Interviewer: The target is a glutaredoxin domain-containing protein from Chloroflexus: MAWQLTLYSAADCDDTAQTRALLHERQIVFHEHSIDHDPVAEQFVVFINGGYRSTPTLVFAAGRFKLVVTEPTEAELETALQIAAGLPPAH

The starting nanobody, numbered sequentially, is: QVQLQESGGGLVQPGGSLRLSCAASGSIFSALDFGWYRQTPGNQRELVATIINKNIYIYADSLKGRFTISRENAENTVYLQMNSLKPEDTAIYYCKYVTRRGDGGEEYYWGQGTQVTVSS

Computed backbone of the complex, before any changes:
Amino acid sequence: MAWQLTLYSAADCDDTAQTRALLHERQIVFHEHSIDHDPVAEQFVVFINGGYRSTPTLVFAAGRFKLVVTEPTEAELETALQIAAGLPPAH
Amino acid sequence: QVQLQESGGGLVQPGGSLRLSCAASGSIFSALDFGWYRQTPGNQRELVATIINKNIYIYADSLKGRFTISRENAENTVYLQMNSLKPEDTAIYYCKYVTRRGDGGEEYYWGQGTQVTVSS
Repeated sequence: MAWQLTLYSAADCDDTAQTRALLHERQIVFHEHSIDHDPVAEQFVVFINGGYRSTPTLVFAAGRFKLVVTEPTEAELETALQIAAGLPPAH
Repeated sequence: QVQLQESGGGLVQPGGSLRLSCAASGSIFSALDFGWYRQTPGNQRELVATIINKNIYIYADSLKGRFTISRENAENTVYLQMNSLKPEDTAIYYCKYVTRRGDGGEEYYWGQGTQVTVSS
């Protein structure tokens, strides 16, 4: 795996719990970053989501690209994983 | 037939901001992907940002969160917000639309481009 995954979360978010469970089921390593009481993380989540404080927000850092997935369904998460695995390195 | 029209380009000082718009006109199918690309003379178009589906976004890492792509809920307009602009961002910016045909194939539409110039 040539990518790193960060899960941005909030404490009272049911969708975060569901996404976390899907990631664990697939044995995917990730770092969880709560936006509660972290204004820098919160500002990032709001910025990348077009003004909305949307959680969970997943960020795959892959080579010269970042892939961002917001509030995914199981099928959308699977699509994001396949896209992340296929991202080219440089050029 | 779909036609794309970019707007919002122009001359701006380093550190400034611009918001590019891409309006689609004509017969519009459900879009699969929207994207912004840019091109300097003598080089190929490079990806800036794309939306796949409604909630999967890809950004060139070199932009380091300075640009964000969004779309209007009516789905006829997509935007590129460009902050902290640098002279190296000077380029022609093109929007791209990907639609699905009835036979399952994909069709690509490109706008005519809008010039962004970042200079003192």

Designer: All structures and outcomes here are computed, with binding predicted from a modelled interface rather than measured.

Interviewer: What happens with arginine in place of Tyr57 and leucine in place of Ile58, in the binder's CDR2 loop?

Designer: Predicted affinity increases greatly, making this mutant the baseline. Tyr57 lay against the target's Val68. Arginine keeps their backbone hydrogen bond and adds bonds to the target's Asn49, Thr70 and Ile48 backbone, while the binder's framework Thr68 also bonds to that backbone. Leucine keeps isoleucine's hydrophobic partners, the target's Phe65, Leu67 and Leu87. Arginine's long reach and multiple hydrogen-bond donors probably help, though neither swap is isolated.

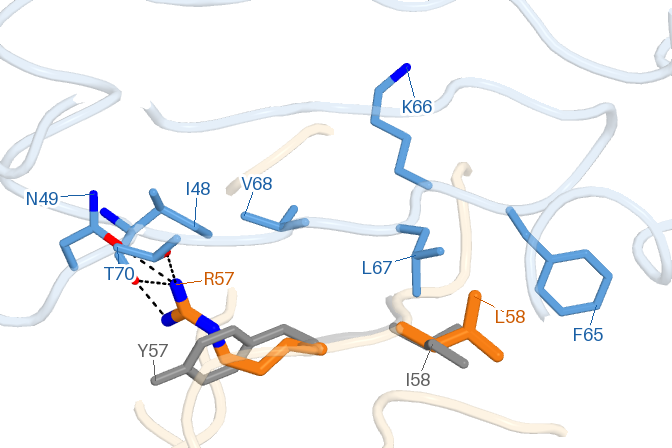
Arg57 and Leu58 near target Ile48, Asn49, Phe65 and Thr70, with old side chains gray, new ones orange and target residues blue. Here and below, any dashes link polar atoms that lie close in one sampled model; a bond that most other predictions lack is treated as absent in the text.

Interviewer: Lysine in place of Ile56, and glutamine in place of Tyr59?

Designer: That is far inferior by the score, with no reliable pose. Ile56 sat against the target's Leu67, Val69 and Thr79, and Tyr59 against its Ile48 and Val68. Such largely nonpolar surfaces plausibly disfavor charged or polar replacements.

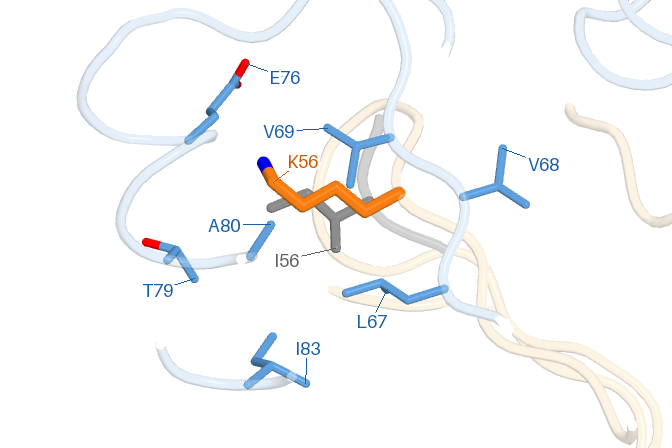
Lys56 near target Leu67, Val69 and Thr79.

Interviewer: Leucine in place of Ile56, tyrosine in place of Arg57 and isoleucine in place of Tyr59?

Designer: The mutant is predicted to bind much more weakly. Leu56 trades the target's Leu67 for Ala80, Tyr57 lacks arginine's side-chain bonds, and Ile59 keeps only its backbone bond to the target's Lys66. Any of these losses could matter.

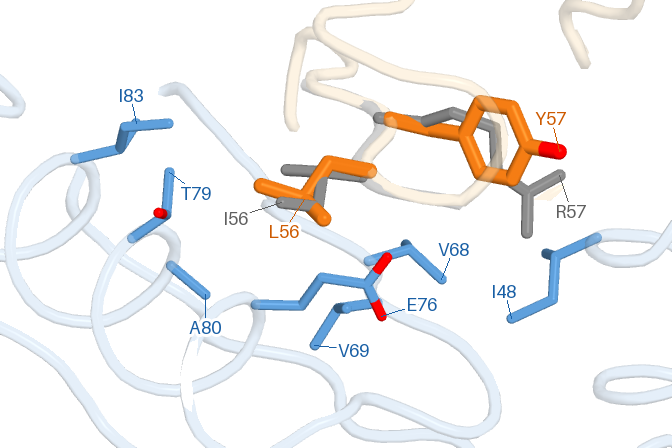
Leu56 and Tyr57 near target Ile48, Val68 and Ala80.

Interviewer: Glutamine in place of Asn55?

Designer: Predicted affinity is about unchanged, so the baseline stays. The longer amide loses side-chain hydrogen bonds to the target's Thr70 and Glu76, resting against Glu76 instead. The backbone pairing with Thr70 survives, suggesting those side-chain bonds are dispensable.

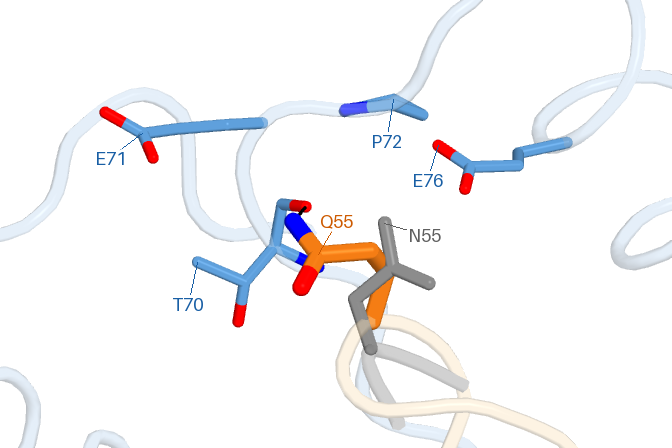
Gln55 near target Thr70 and Glu76.

Interviewer: Tryptophan in place of Ile56?

Designer: It is predicted to weaken binding sharply. The ring leaves the target's Leu67 and spreads over its helix at Glu76, Ala80 and Ile83, while the binder's Asn55 loses its bonds to target Thr70 and Glu76. The bulk seems to pry the neighboring backbone pairing apart.

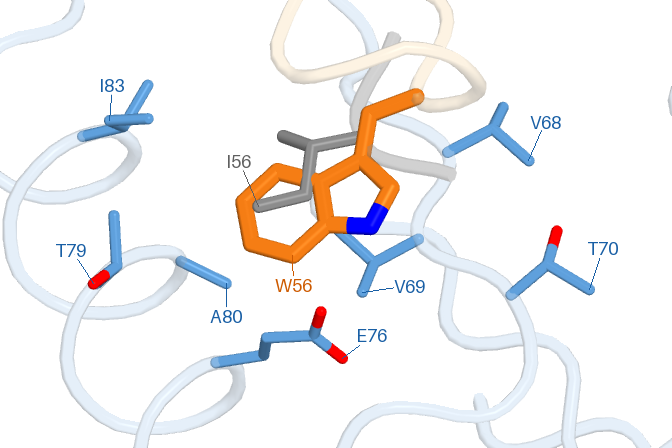
Trp56 near target Val69, Glu76, Ala80 and Ile83.

Interviewer: Phenylalanine in place of Ile56, with glutamine in place of both Arg57 and Tyr59?

Designer: Predicted affinity decreases steeply. Phe56 shifts from the target's Leu67 toward the helix, as tryptophan does. Gln57 still bonds to the target's Ile48 backbone but misses Asn49 and Thr70, and Gln59 loses tyrosine's packing.

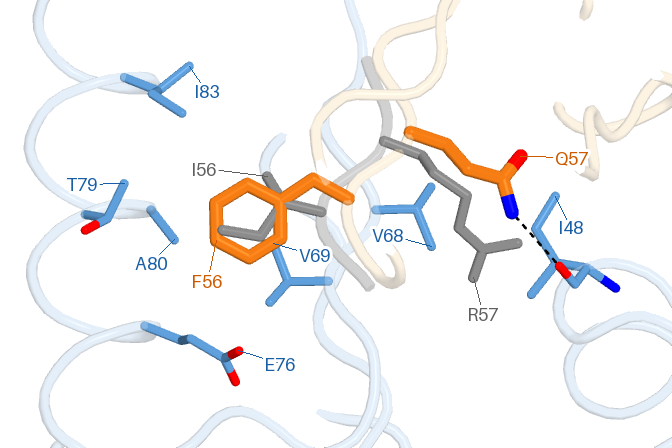
Phe56 and Gln57 near target Ile48, Val69 and Ile83.

Interviewer: Serine in place of Asn55, and leucine in place of Arg57?

Designer: This mutant is inferior by the score. Serine bonds to the target's Glu76 but loses Thr70, and leucine's side chain cannot donate arginine's hydrogen bonds. Extra packing on the target's Ala80 and Ile83 apparently fails to compensate.

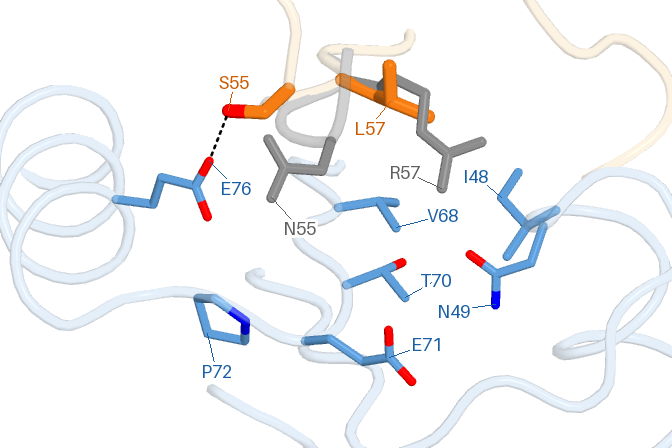
Ser55 and Leu57 near target Asn49, Thr70 and Glu76.

Interviewer: Valine in place of Ile56, lysine in place of Leu58 and methionine in place of Tyr59?

Designer: Binding is predicted to weaken greatly, and the model finds no convincing arrangement. A charge where leucine met the target's Phe65, Leu67 and Leu87 could be costly, but two other packing residues change too.

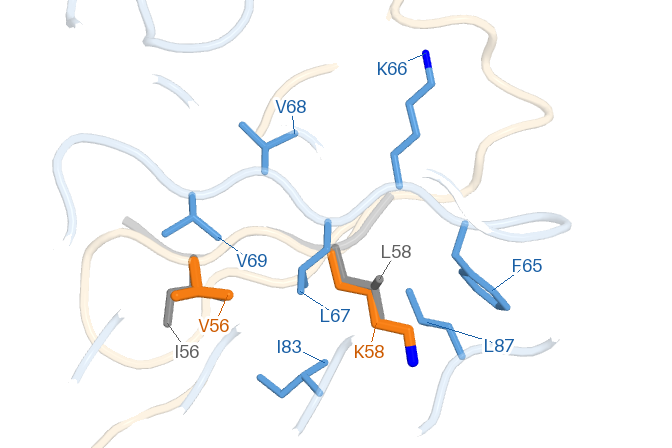
Val56 and Lys58 near target Phe65, Leu67 and Leu87.

Interviewer: Aspartate in place of Asn55, with glycine in place of both Arg57 and Tyr59?

Designer: The result is far inferior by the score, and its placement is uncertain. The glycines remove two interacting side chains and may loosen the strand, while aspartate could repel the target's Glu76.

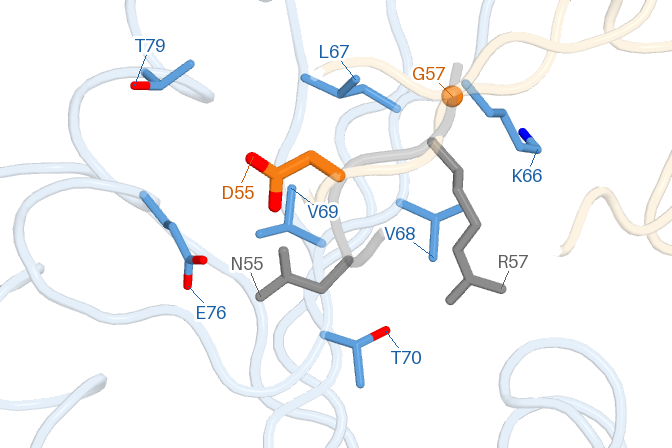
Asp55 and Gly57, laid onto the earlier pose, near target Val68, Thr70 and Glu76.

Interviewer: Tryptophan in place of Tyr59?

Designer: Predicted affinity decreases a great deal. Yet tryptophan keeps tyrosine's packing on the target's Ile48 and Val68, and the backbone bond to Lys66. The contacts don't explain the drop.

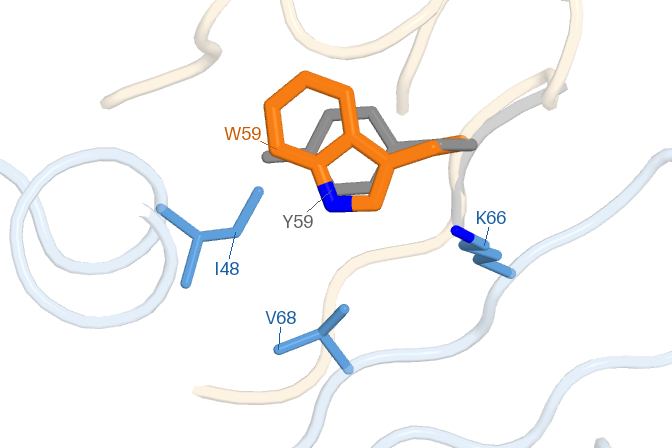
Trp59 near target Ile48, Lys66 and Val68.

Interviewer: Tyrosine in place of Arg57, with phenylalanine in place of both Leu58 and Tyr59?

Designer: The mutant is predicted to bind far more weakly. Both phenylalanines retain their predecessors' partners, but arginine's side-chain bonds vanish, and the binder's framework Leu47 comes off the target's Phe65. Aromatic packing seems a poor substitute for those polar links.

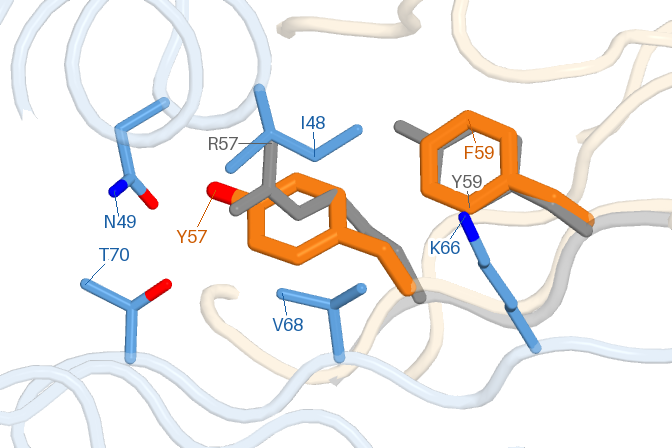
Tyr57 and Phe59 near target Ile48, Asn49 and Val68.

Interviewer: Tyrosine in place of Ile56, phenylalanine in place of Leu58 and arginine in place of Tyr59?

Designer: These are predicted to weaken binding severely, leaving no dependable pose. Two rings may crowd the space around the target's Leu67, and arginine brings charge to its nonpolar Ile48 and Val68.

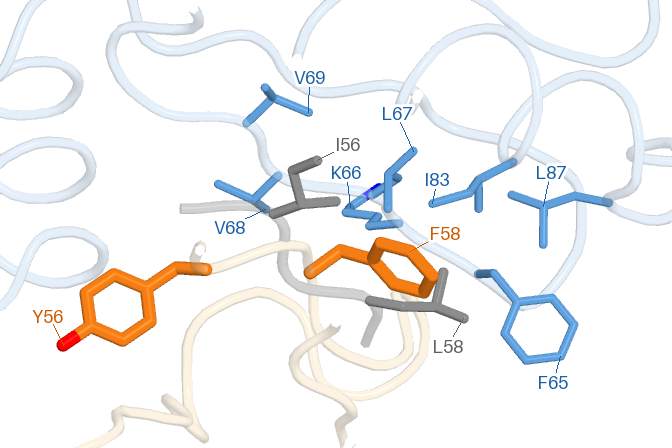
Tyr56 and Phe58, laid onto the earlier pose, near target Phe65, Leu67 and Val69.

Interviewer: Tyrosine in place of Ile52?

Designer: That is predicted to strengthen binding, and it joins the baseline. Ile52 only grazed the target's Ile83, whereas the longer ring settles against it. The added packing apparently outweighs the binder's Asn55 losing a side-chain bond to target Thr70.

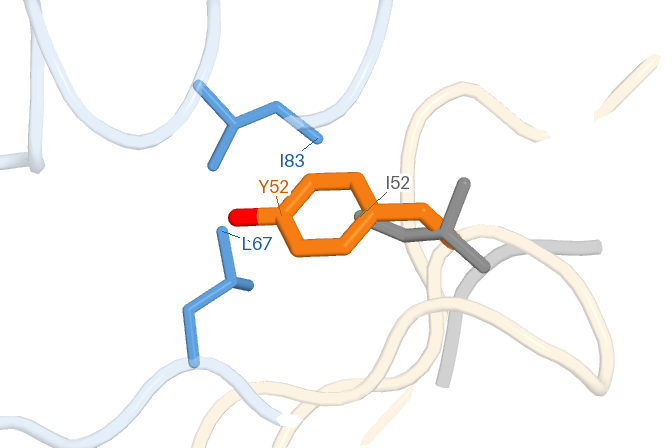
Tyr52 near target Leu67 and Ile83.

Interviewer: Arginine in place of Ile56, phenylalanine in place of Arg57 and aspartate in place of Tyr59?

Designer: Predicted affinity decreases drastically, and no trustworthy complex emerges. The chemistry looks reversed, with charges at two packing positions and a nonpolar ring where arginine donated hydrogen bonds.

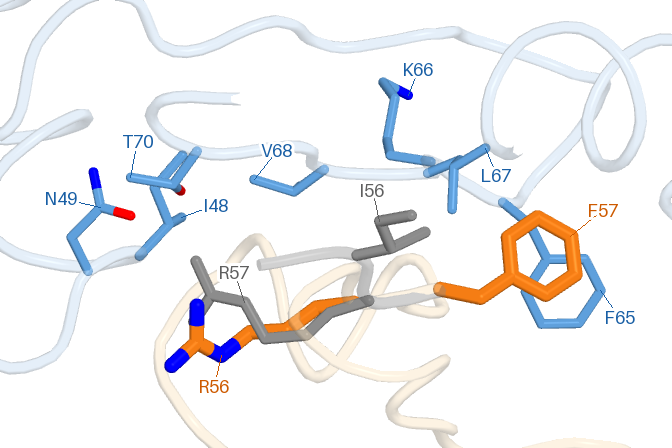
Arg56 and Phe57 near target Ile48, Asn49 and Leu67.

Interviewer: Tryptophan in place of Tyr52, valine in place of Ile56 and leucine in place of Tyr59?

Designer: This one is predicted to bind more weakly. Trp52 still covers the target's Ile83, but the shorter Val56 merely brushes its surroundings and Leu59 loses the target's Val68. Looser packing is a likely cause.

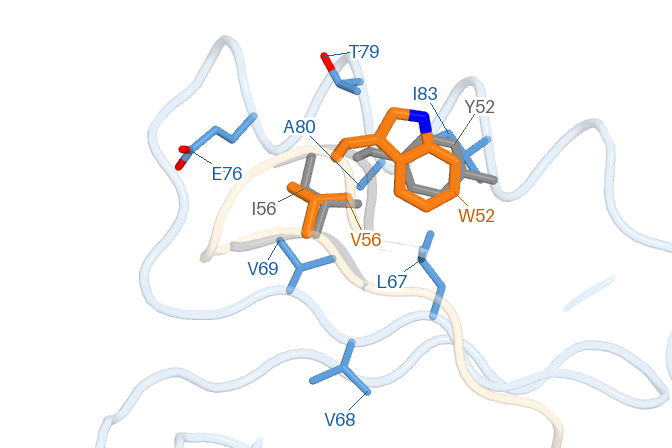
Trp52 and Val56 near target Leu67, Val69 and Ile83.

Interviewer: Leucine in place of Ile56, and isoleucine in place of Tyr59?

Designer: The pair is inferior by the score. Leu56 exchanges the target's Glu76 for Ala80, Ile59 loses its Val68, and the binder's Asn53 stops bonding to Glu76. Both swaps are hydrophobic, so shape seems to matter too.

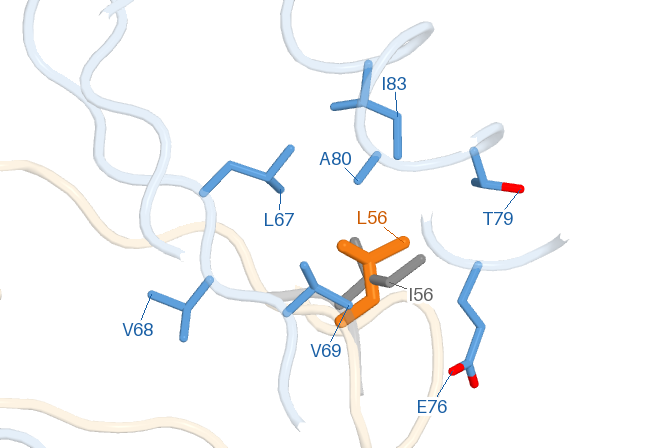
Leu56 near target Leu67, Glu76 and Ala80.

Interviewer: Phenylalanine in place of Tyr52, tyrosine in place of Asn53 and alanine in place of Leu58?

Designer: Binding is predicted to weaken substantially. Phe52 keeps the target's Ile83 and adds Pro89, while Tyr53 trades the bond to Glu76 for packing on Thr79. Alanine cannot fill leucine's space among the target's Phe65, Leu67 and Leu87, probably the main loss.

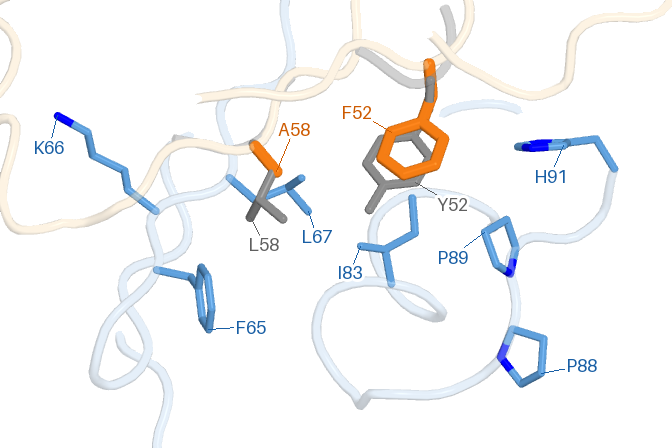
Phe52 and Ala58 near target Phe65, Leu67, Ile83 and Pro89.

Interviewer: Proline in place of Lys54?

Designer: It is about level by the score, and the baseline stands. Neither residue contacts the target consistently. The binder's Asn53 loses its bond to target Glu76, apparently at little cost.

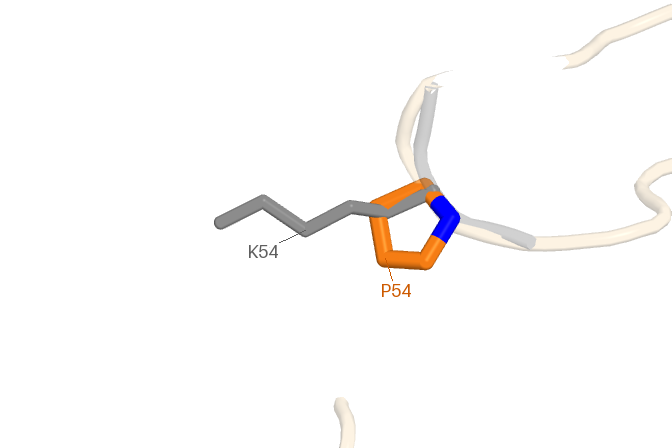
Pro54, with no target residue close enough to draw.

Interviewer: Proline in place of Ala31 and methionine in place of Phe34, both in CDR1, plus threonine in place of Asn53?

Designer: The mutant is predicted to bind more tightly and becomes the baseline. Neither CDR1 position touches the target steadily, before or after, and Thr53 only skims the target's Glu76, where asparagine made a hydrogen bond. The contacts don't account for the gain, and no single swap can take credit.

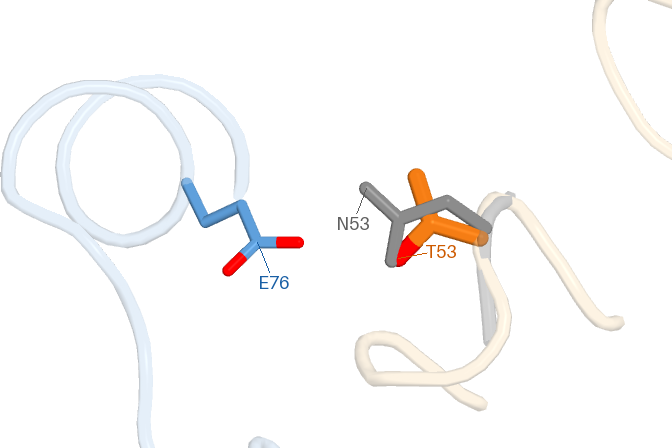
Thr53 near target Glu76.

Interviewer: Which design is best overall?

Designer: That last mutant, far superior to the start by the score and with a confidently modelled interface. It carries Pro31, Met34, Tyr52, Thr53, Arg57 and Leu58: QVQLQESGGGLVQPGGSLRLSCAASGSIFSPLDMGWYRQTPGNQRELVATIYTKNIRLYADSLKGRFTISRENAENTVYLQMNSLKPEDTAIYYCKYVTRRGDGGEEYYWGQGTQVTVSS

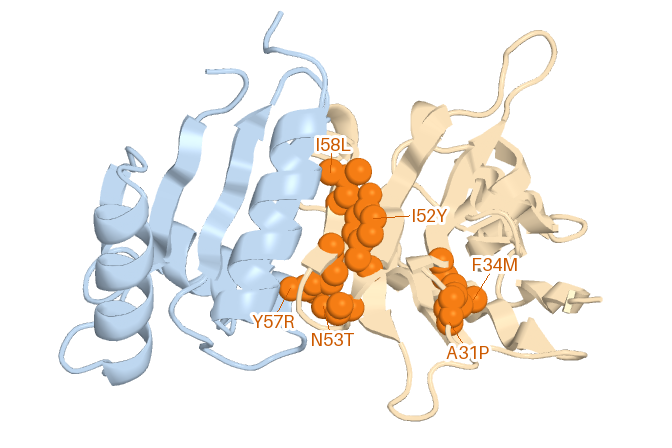
The final complex, with the target pale blue, the binder pale orange and side chains that differ from the start as orange spheres.

Interviewer: What does this target want from a binder?

Designer: The predictions favor a CDR2 strand pairing its backbone with the target's Lys66, Val68 and Thr70 through binder positions 59, 57 and 55. On one face, they favor arginine at 57 for hydrogen bonds and tyrosine at 59 for packing. On the other, they favor medium-sized aliphatic residues, isoleucine at 56 and leucine at 58, around the target's Leu67, with tyrosine at 52 reaching its Ile83. Either amide serves at 55. The framework contributes too, with Asp61 forming a salt bridge to the target's Lys66, and Thr68 and Asn83 lying against its Phe47.

They disfavor tryptophan at 56 or 59. Less certainly, since those swaps come in groups, they argue against losing Arg57, other rings at 56, and charged or undersized side chains at 56, 58 and 59.